Mutating a minibinder against a YjjG family nucleotidase

The target is a noncanonical pyrimidine nucleotidase of the YjjG family, from a Clostridiales bacterium.

Target sequence: MIKAAFIDIDNTLLDFNESSKIAIARAFTENGLEYNEKIFPVFKKVNDALWSDVEKKIIDKPYLHEVRFNRVLERLGSGYAGKAEGKNVEKLYLAALHETAVKIDGAAEICDYLSKKYLLCAASNAYYDQQINRLKKAGLLDYFAHIFVSEKIGVNKPDEGFFKACFNALGKVLPSEAVMIGDSVTADIIGAKKYGMQTVWFLPVGAENCAYADFKVKTLSEIKNYL

Starting binder, 88 residues: MNLKELFKKLKEEKKAYKKLKKLFDGELTEEEYNKIEDAQFKYLNALSELIDATKDKEIREFLDKEFEELFEFMRKFFKKRRKWEAEQ

Backbone model:
């Protein structure tokens, strides 16, 4: 029997992409930079690559924050490169992101459902205070028995040490008695499956397959079909 | 274990859990937090064993309500314990 459900936050319960668009627009405006629709795709490419490198232990989180907006501004080129300090844009972006909580459709309903059937936990590669504040603003915080965040644990998903710390805190729940729900194939699905958990892959767009996903859903409400 | 023995185990674990749960509203020592945490997981395990042992619809509906009430308490328990730990 499944006793615990672990769910990712960003791009599973909270729309990181929409939250980031809001935060980038504010950070760019306050640094005298024009914001338009072409900026977010550049940010997404840079951000996804840097977080992948963090998860692979090629770089650490402080380095990511040091270089992220320098690289974004350089890639944007004329009108952006050299027009602002990347560290100033980064500071304002993080402050704005901290205050932004756009929910994924069905997030509150699935948290309510899962919290009545399982010990519901969050599992996030992020900063603890940021995720607590964002879950509170979204009205989701009170559904969770535990909020496991890589900053406090000291390692990121998919590292075995992340999941080990989660199950040490639960104490009496085996990995085979738990499910991981998330959008990241590498961080959520492969990591959790290799640790012995069941897996639900949230893939709202696309048709990709992963052998490590026990179930795949396009909407959060479809999780109810399997759990 | 047969269903009768599983219900007896469930009743015993629920009784122990409810006795320790009465301490929850007060100020708790680390030992008291540990005792309540242990009791709630023993009760959870007894519920899990029983629901796995039966397909009876009425029994499963009863157990589903017991799970919901237990998880509601467990959320309150862990929230309080995290706050207490941050203050130590």

The site on the target takes in M1 and K3, the stretch S115 to L119, the stretch D142 to I147, and the region around L170 to V173. The binder faces it with helices 2 and 3. All structures and binding effects here are computed estimates that only experiments could confirm.

Trial 1. In terms of binding, F71→I is a predicted improvement over the starting design. On helix 3, the phenylalanine lies against target K117, Y118 and L119, while the smaller isoleucine keeps only Y118 and L119. Binder F41 shifts from target K172 toward L170 and G171, and binder S48 meets target K3. Binder D38 loses its salt bridge to K172, and E68 leaves K116. Isoleucine suits a hydrophobic patch, but these mixed changes do not clearly explain the gain. I71 is carried forward.

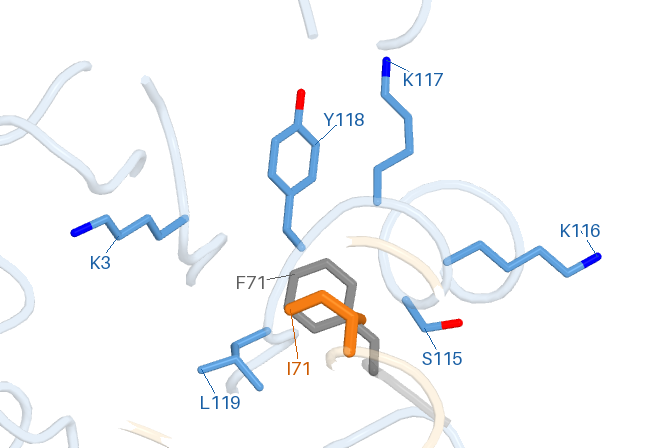
F71→I beside target K117, Y118 and L119, with the old side chain gray, the new one orange and the target's residues blue. Only one of the repeated predictions is pictured each time, with dashes for its possible hydrogen bonds; the discussion ignores those that don't recur across predictions.

Trial 2. Together, I71→S and F78→T probably leave the binder holding the target far less tightly than the best design so far, according to the prediction. No reliable complex emerges. Both helix 3 positions trade a hydrophobic side chain for a small polar one, plausibly uncovering target Y118 and L119 at one and A145 and H146 at the other. Their effects cannot be separated, and neither is kept.

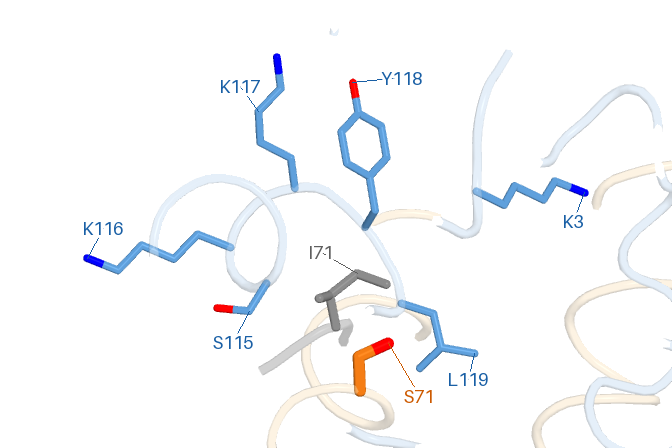
I71→S near target Y118 and L119.

Trial 3. For F41→Q with I71→F, predicted affinity falls steeply from the best design so far. The binder's placement becomes uncertain. F41, on helix 2, had covered target L119, L170, G171 and V173, a largely nonpolar surface ill suited to glutamine. Since the starting design already accommodates F71, suspicion falls on Q41, though it is not tested alone. Both are dropped.

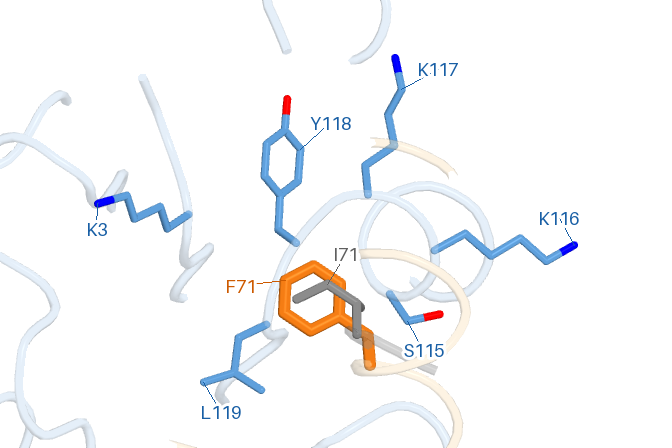
I71→F near target K117, Y118 and L119.

Trial 4. E87→S is worth a look because it leaves predicted binding about where it is. Neither side chain, at the far end of helix 3, makes a lasting contact with the target, so the lost charge presumably matters little. E87 stays.

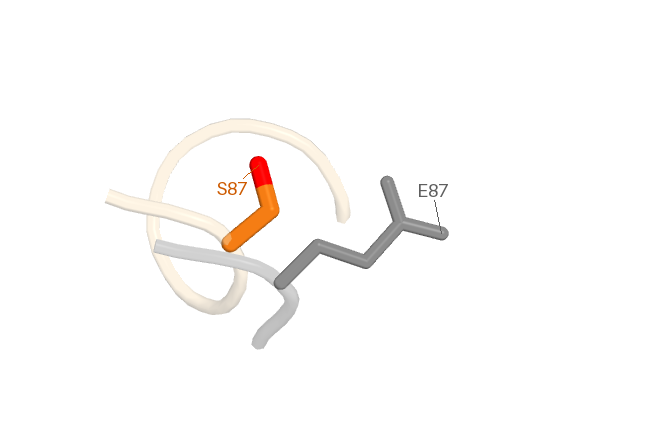
E87→S, with no target residue close enough to be drawn.

Trial 5. In the R60→K, D64→E variant, the modelled association with the target is stronger than in the best design so far. Both helix 3 mutations preserve charge, and neither position touches the target consistently, before or after. The contacts do not explain the gain. Both mutations are carried forward.

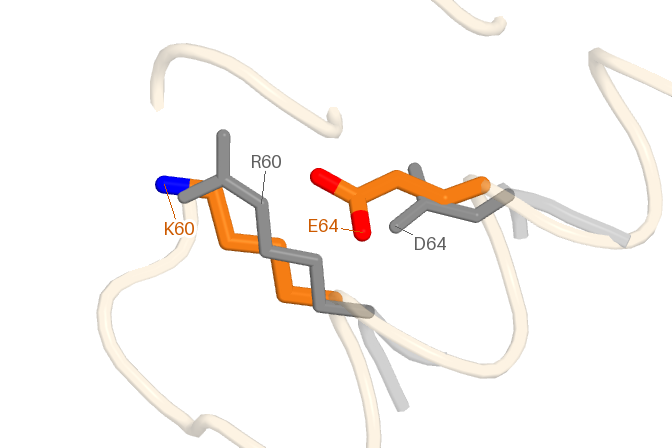
R60→K and D64→E, with no target residue within drawing range.

Trial 6. With F41→Y and S48→G, predicted binding goes up. On helix 2, tyrosine keeps the ring against target L119, L170, G171 and V173 and adds a hydrogen bond to H146. Serine 48 had rested on target K3, whereas glycine only grazes M1 and K3. The new hydrogen bond is an attractive explanation, but the gain belongs to the pair. Both join the best design so far.

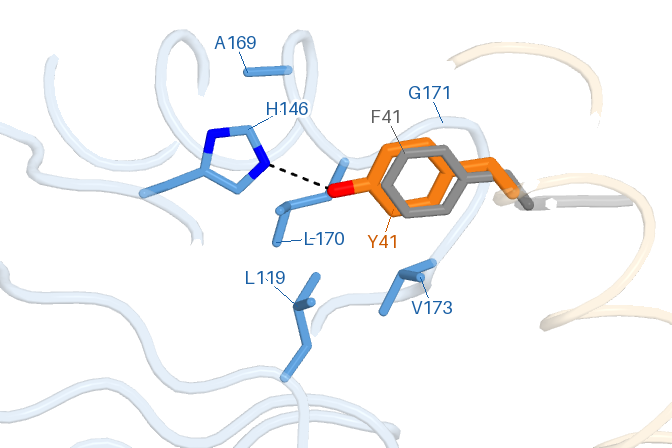
F41→Y among target L119, H146, L170, G171 and V173.

Trial 7. For binding, Y41→S is a predicted step backward from the best design so far. Serine merely brushes target L170, G171 and K172, giving up the ring's packing and the hydrogen bond to H146. A hydroxyl is apparently not enough without a large side chain to fill the space and carry it into reach. Y41 stays.

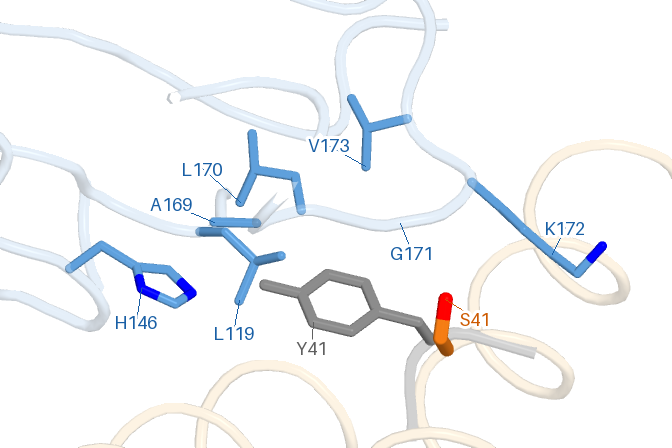
Y41→S near target H146, L170, G171 and K172.

Trial 8. F67→M with I71→F is expected to leave the binder holding the target about as tightly. On helix 3, methionine keeps the contact with target M1 but loses K3, and F71 adds K117 to Y118 and L119. Binder Y41 gains a hydrogen bond to the target's A169 backbone, and E68 returns to K116. Binder R82 loses its hydrogen bond to the F144 backbone, while D52 moves away from the like-charged target E177. Both replacements are hydrophobic, which may be why they are tolerated. Neither is adopted.

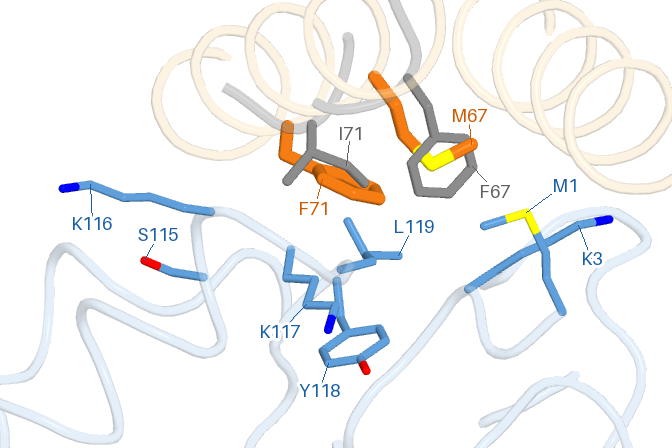
F67→M and I71→F near target M1, K3, K117, Y118 and L119.

Trial 9. For N45→Y with R82→K, computed affinity declines sharply from the best design so far. No dependable binding arrangement is found. N45, on helix 2, had hydrogen bonded to target K3. R82, on helix 3, had bonded to the backbone of target F144 and A145 and lain against I147. Tyrosine may be too bulky, and lysine lacks arginine's broad array of hydrogen bond donors. Either could be responsible, and both are discarded.

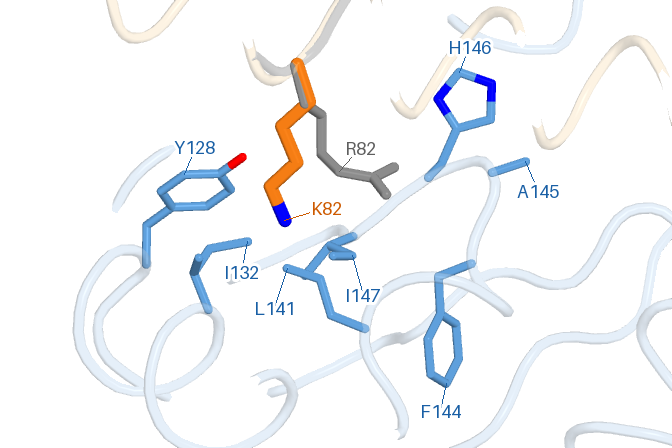
R82→K, laid onto the earlier design's pose, near target F144, A145 and I147.

Trial 10. I71→L with F78→H is worth noting because it hardly moves predicted binding. Leucine covers target Y118 and L119 and also reaches K117, while histidine sits against A145 and H146 as phenylalanine did. Binder E68 meets target K116, and D52 draws away from E177. Each replacement seems similar enough in shape to do the same job. I71 and F78 remain.

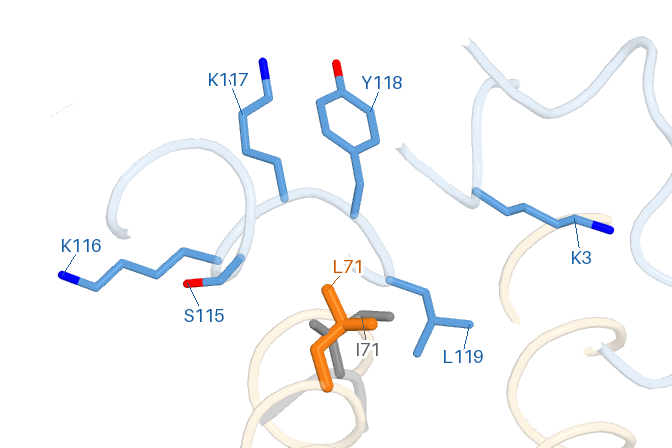
I71→L beside target K117, Y118 and L119.

Trial 11. In the N45→L variant, the predicted hold on the target is much weaker than in the best design so far. The complex can no longer be modelled with confidence. Leucine is close to asparagine in size but cannot hydrogen bond to target K3. With nothing else mutated, this suggests that the polar pairing is important. N45 stays.

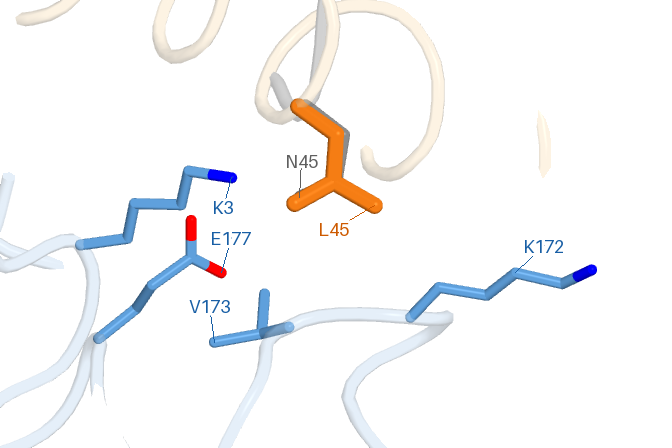
N45→L, laid onto the earlier design's pose, near target K3, K172, V173 and E177.

Trial 12. With N45→K and F67→K, predicted binding goes down a long way. K45 scarcely reaches target K3, and the hydrogen bond is gone. K67 only skims M1 and K117, where phenylalanine had packed against M1 and K3. Binder D52 leaves target M1 and E177, and Y41 exchanges its G171 contact for a hydrogen bond to the L170 backbone. Added positive charge beside the target's lysines is a likely liability, though the two mutations cannot be weighed separately. Neither is kept.

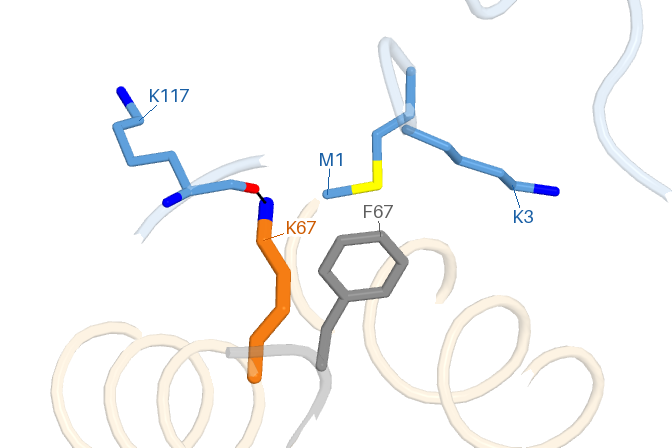
F67→K near target M1, K3 and K117.

Trial 13. In binding terms, R75→Y with F78→W is a large predicted setback from the best design so far. The model settles on no trustworthy complex. R75, on helix 3, had hydrogen bonded to the target's S115 backbone and lain along S115, D142 and Y143. Tyrosine may not reproduce those interactions, and tryptophan may crowd A145 and H146. The cause is unresolved, and both are dropped.

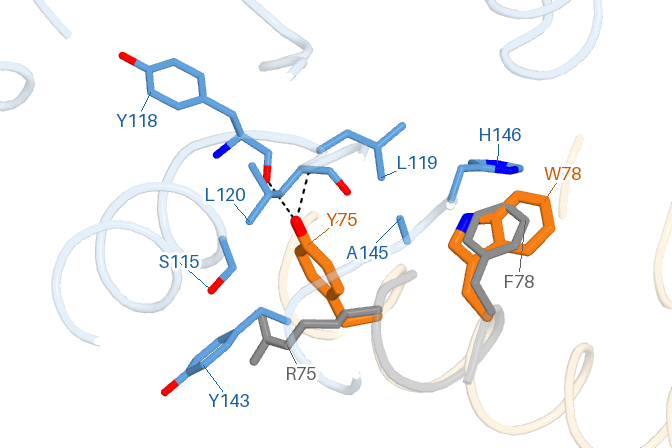
R75→Y and F78→W near target S115, Y143, A145 and H146.

Trial 14. F24→G with I71→G is expected to leave the binder gripping the target far less tightly. Its position on the target becomes unclear. Glycine at 71 has no side chain to cover target Y118 and L119. F24, on helix 1, has no persistent target contact but may support the binder's fold, and glycine tends to destabilize helices. Lost packing and a looser fold are both possible, and neither mutation is retained.

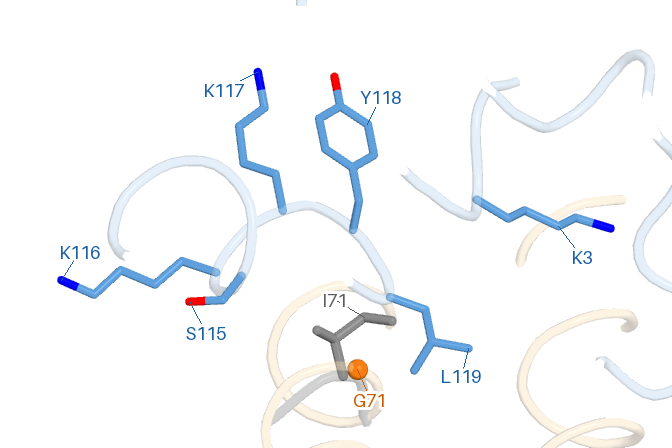
I71→G, laid onto the earlier design's pose, near target Y118 and L119.

Trial 15. For F78→Q, predicted affinity shows no real departure from the best design so far. Glutamine rests on target A145 and H146 just as the ring did. This spot apparently accepts a polar side chain of sufficient reach and does not require an aromatic one. F78 stays.

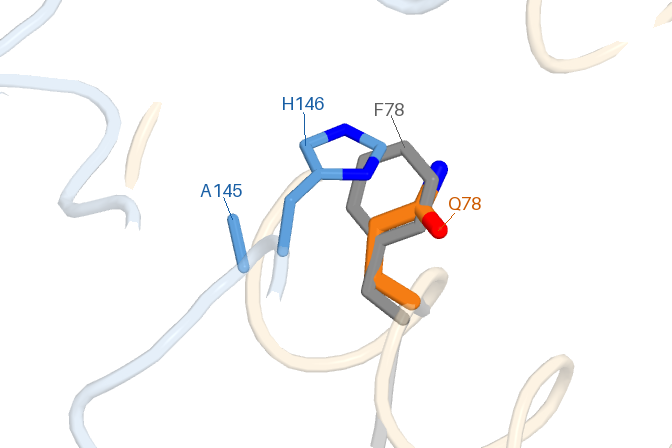
F78→Q beside target A145 and H146.

Trial 16. L44→Y with I71→L deserves a look because predicted binding is essentially unchanged. On helix 2, L44 only grazes target K3 and V173, whereas tyrosine packs against K3, L119 and V173 and hydrogen bonds to the K3 backbone. L71 adds target K117, and binder E68 meets K116. However, binder Y41 loses V173 and F67 loses K3, so the new contacts may simply replace existing ones. Neither mutation is adopted.

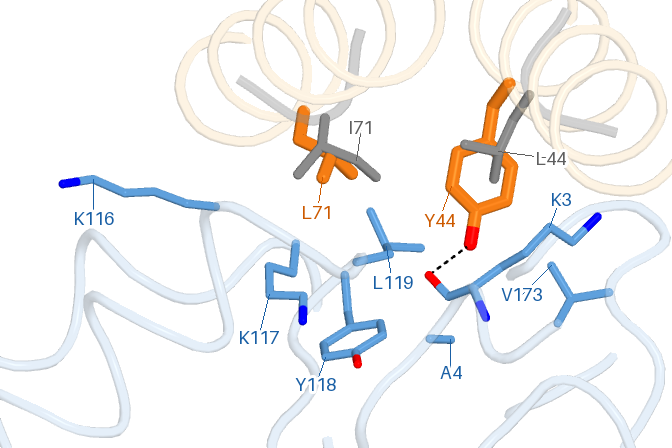
L44→Y and I71→L near target K3, K117, Y118, L119 and V173.

The best design overall is the one from trial 6, carrying F41→Y, S48→G, R60→K, D64→E and F71→I. It is predicted to bind far better than the starting design, with a confidently modelled interface.

Final sequence: MNLKELFKKLKEEKKAYKKLKKLFDGELTEEEYNKIEDAQYKYLNALGELIDATKDKEIKEFLEKEFEELIEFMRKFFKKRRKWEAEQ

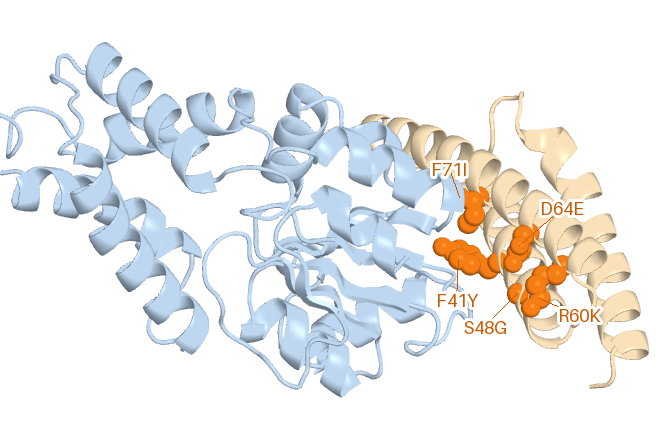
The final complex, with the target pale blue, the binder pale orange and the side chains that differ from the start as orange spheres.

On helix 2, the predictions favor a large aromatic residue at binder position 41 over target L119 and L170 to V173, with tyrosine also reaching H146. They favor asparagine at 45 as a hydrogen bond partner for target K3. On helix 3, they favor hydrophobic side chains at 67, against M1, and at 71, against Y118 and L119. Isoleucine is the choice at 71, although leucine and phenylalanine hold level in paired mutations. Position 78 accepts phenylalanine or glutamine, and histidine in the one pairing tried.

Binder R75 and R82, which hydrogen bond to the target's backbone, are best kept, though each is only mutated alongside another residue. Binder I51 and D52 on target M1, M74 on L119, and the K79 salt bridge to D142 complete the interface but are untested. The predictions disfavor serine at 41 and leucine at 45. With less certainty, they also argue against glutamine at 41, any other replacement tried at 45, very small residues at 71, and lysines facing the target's K3.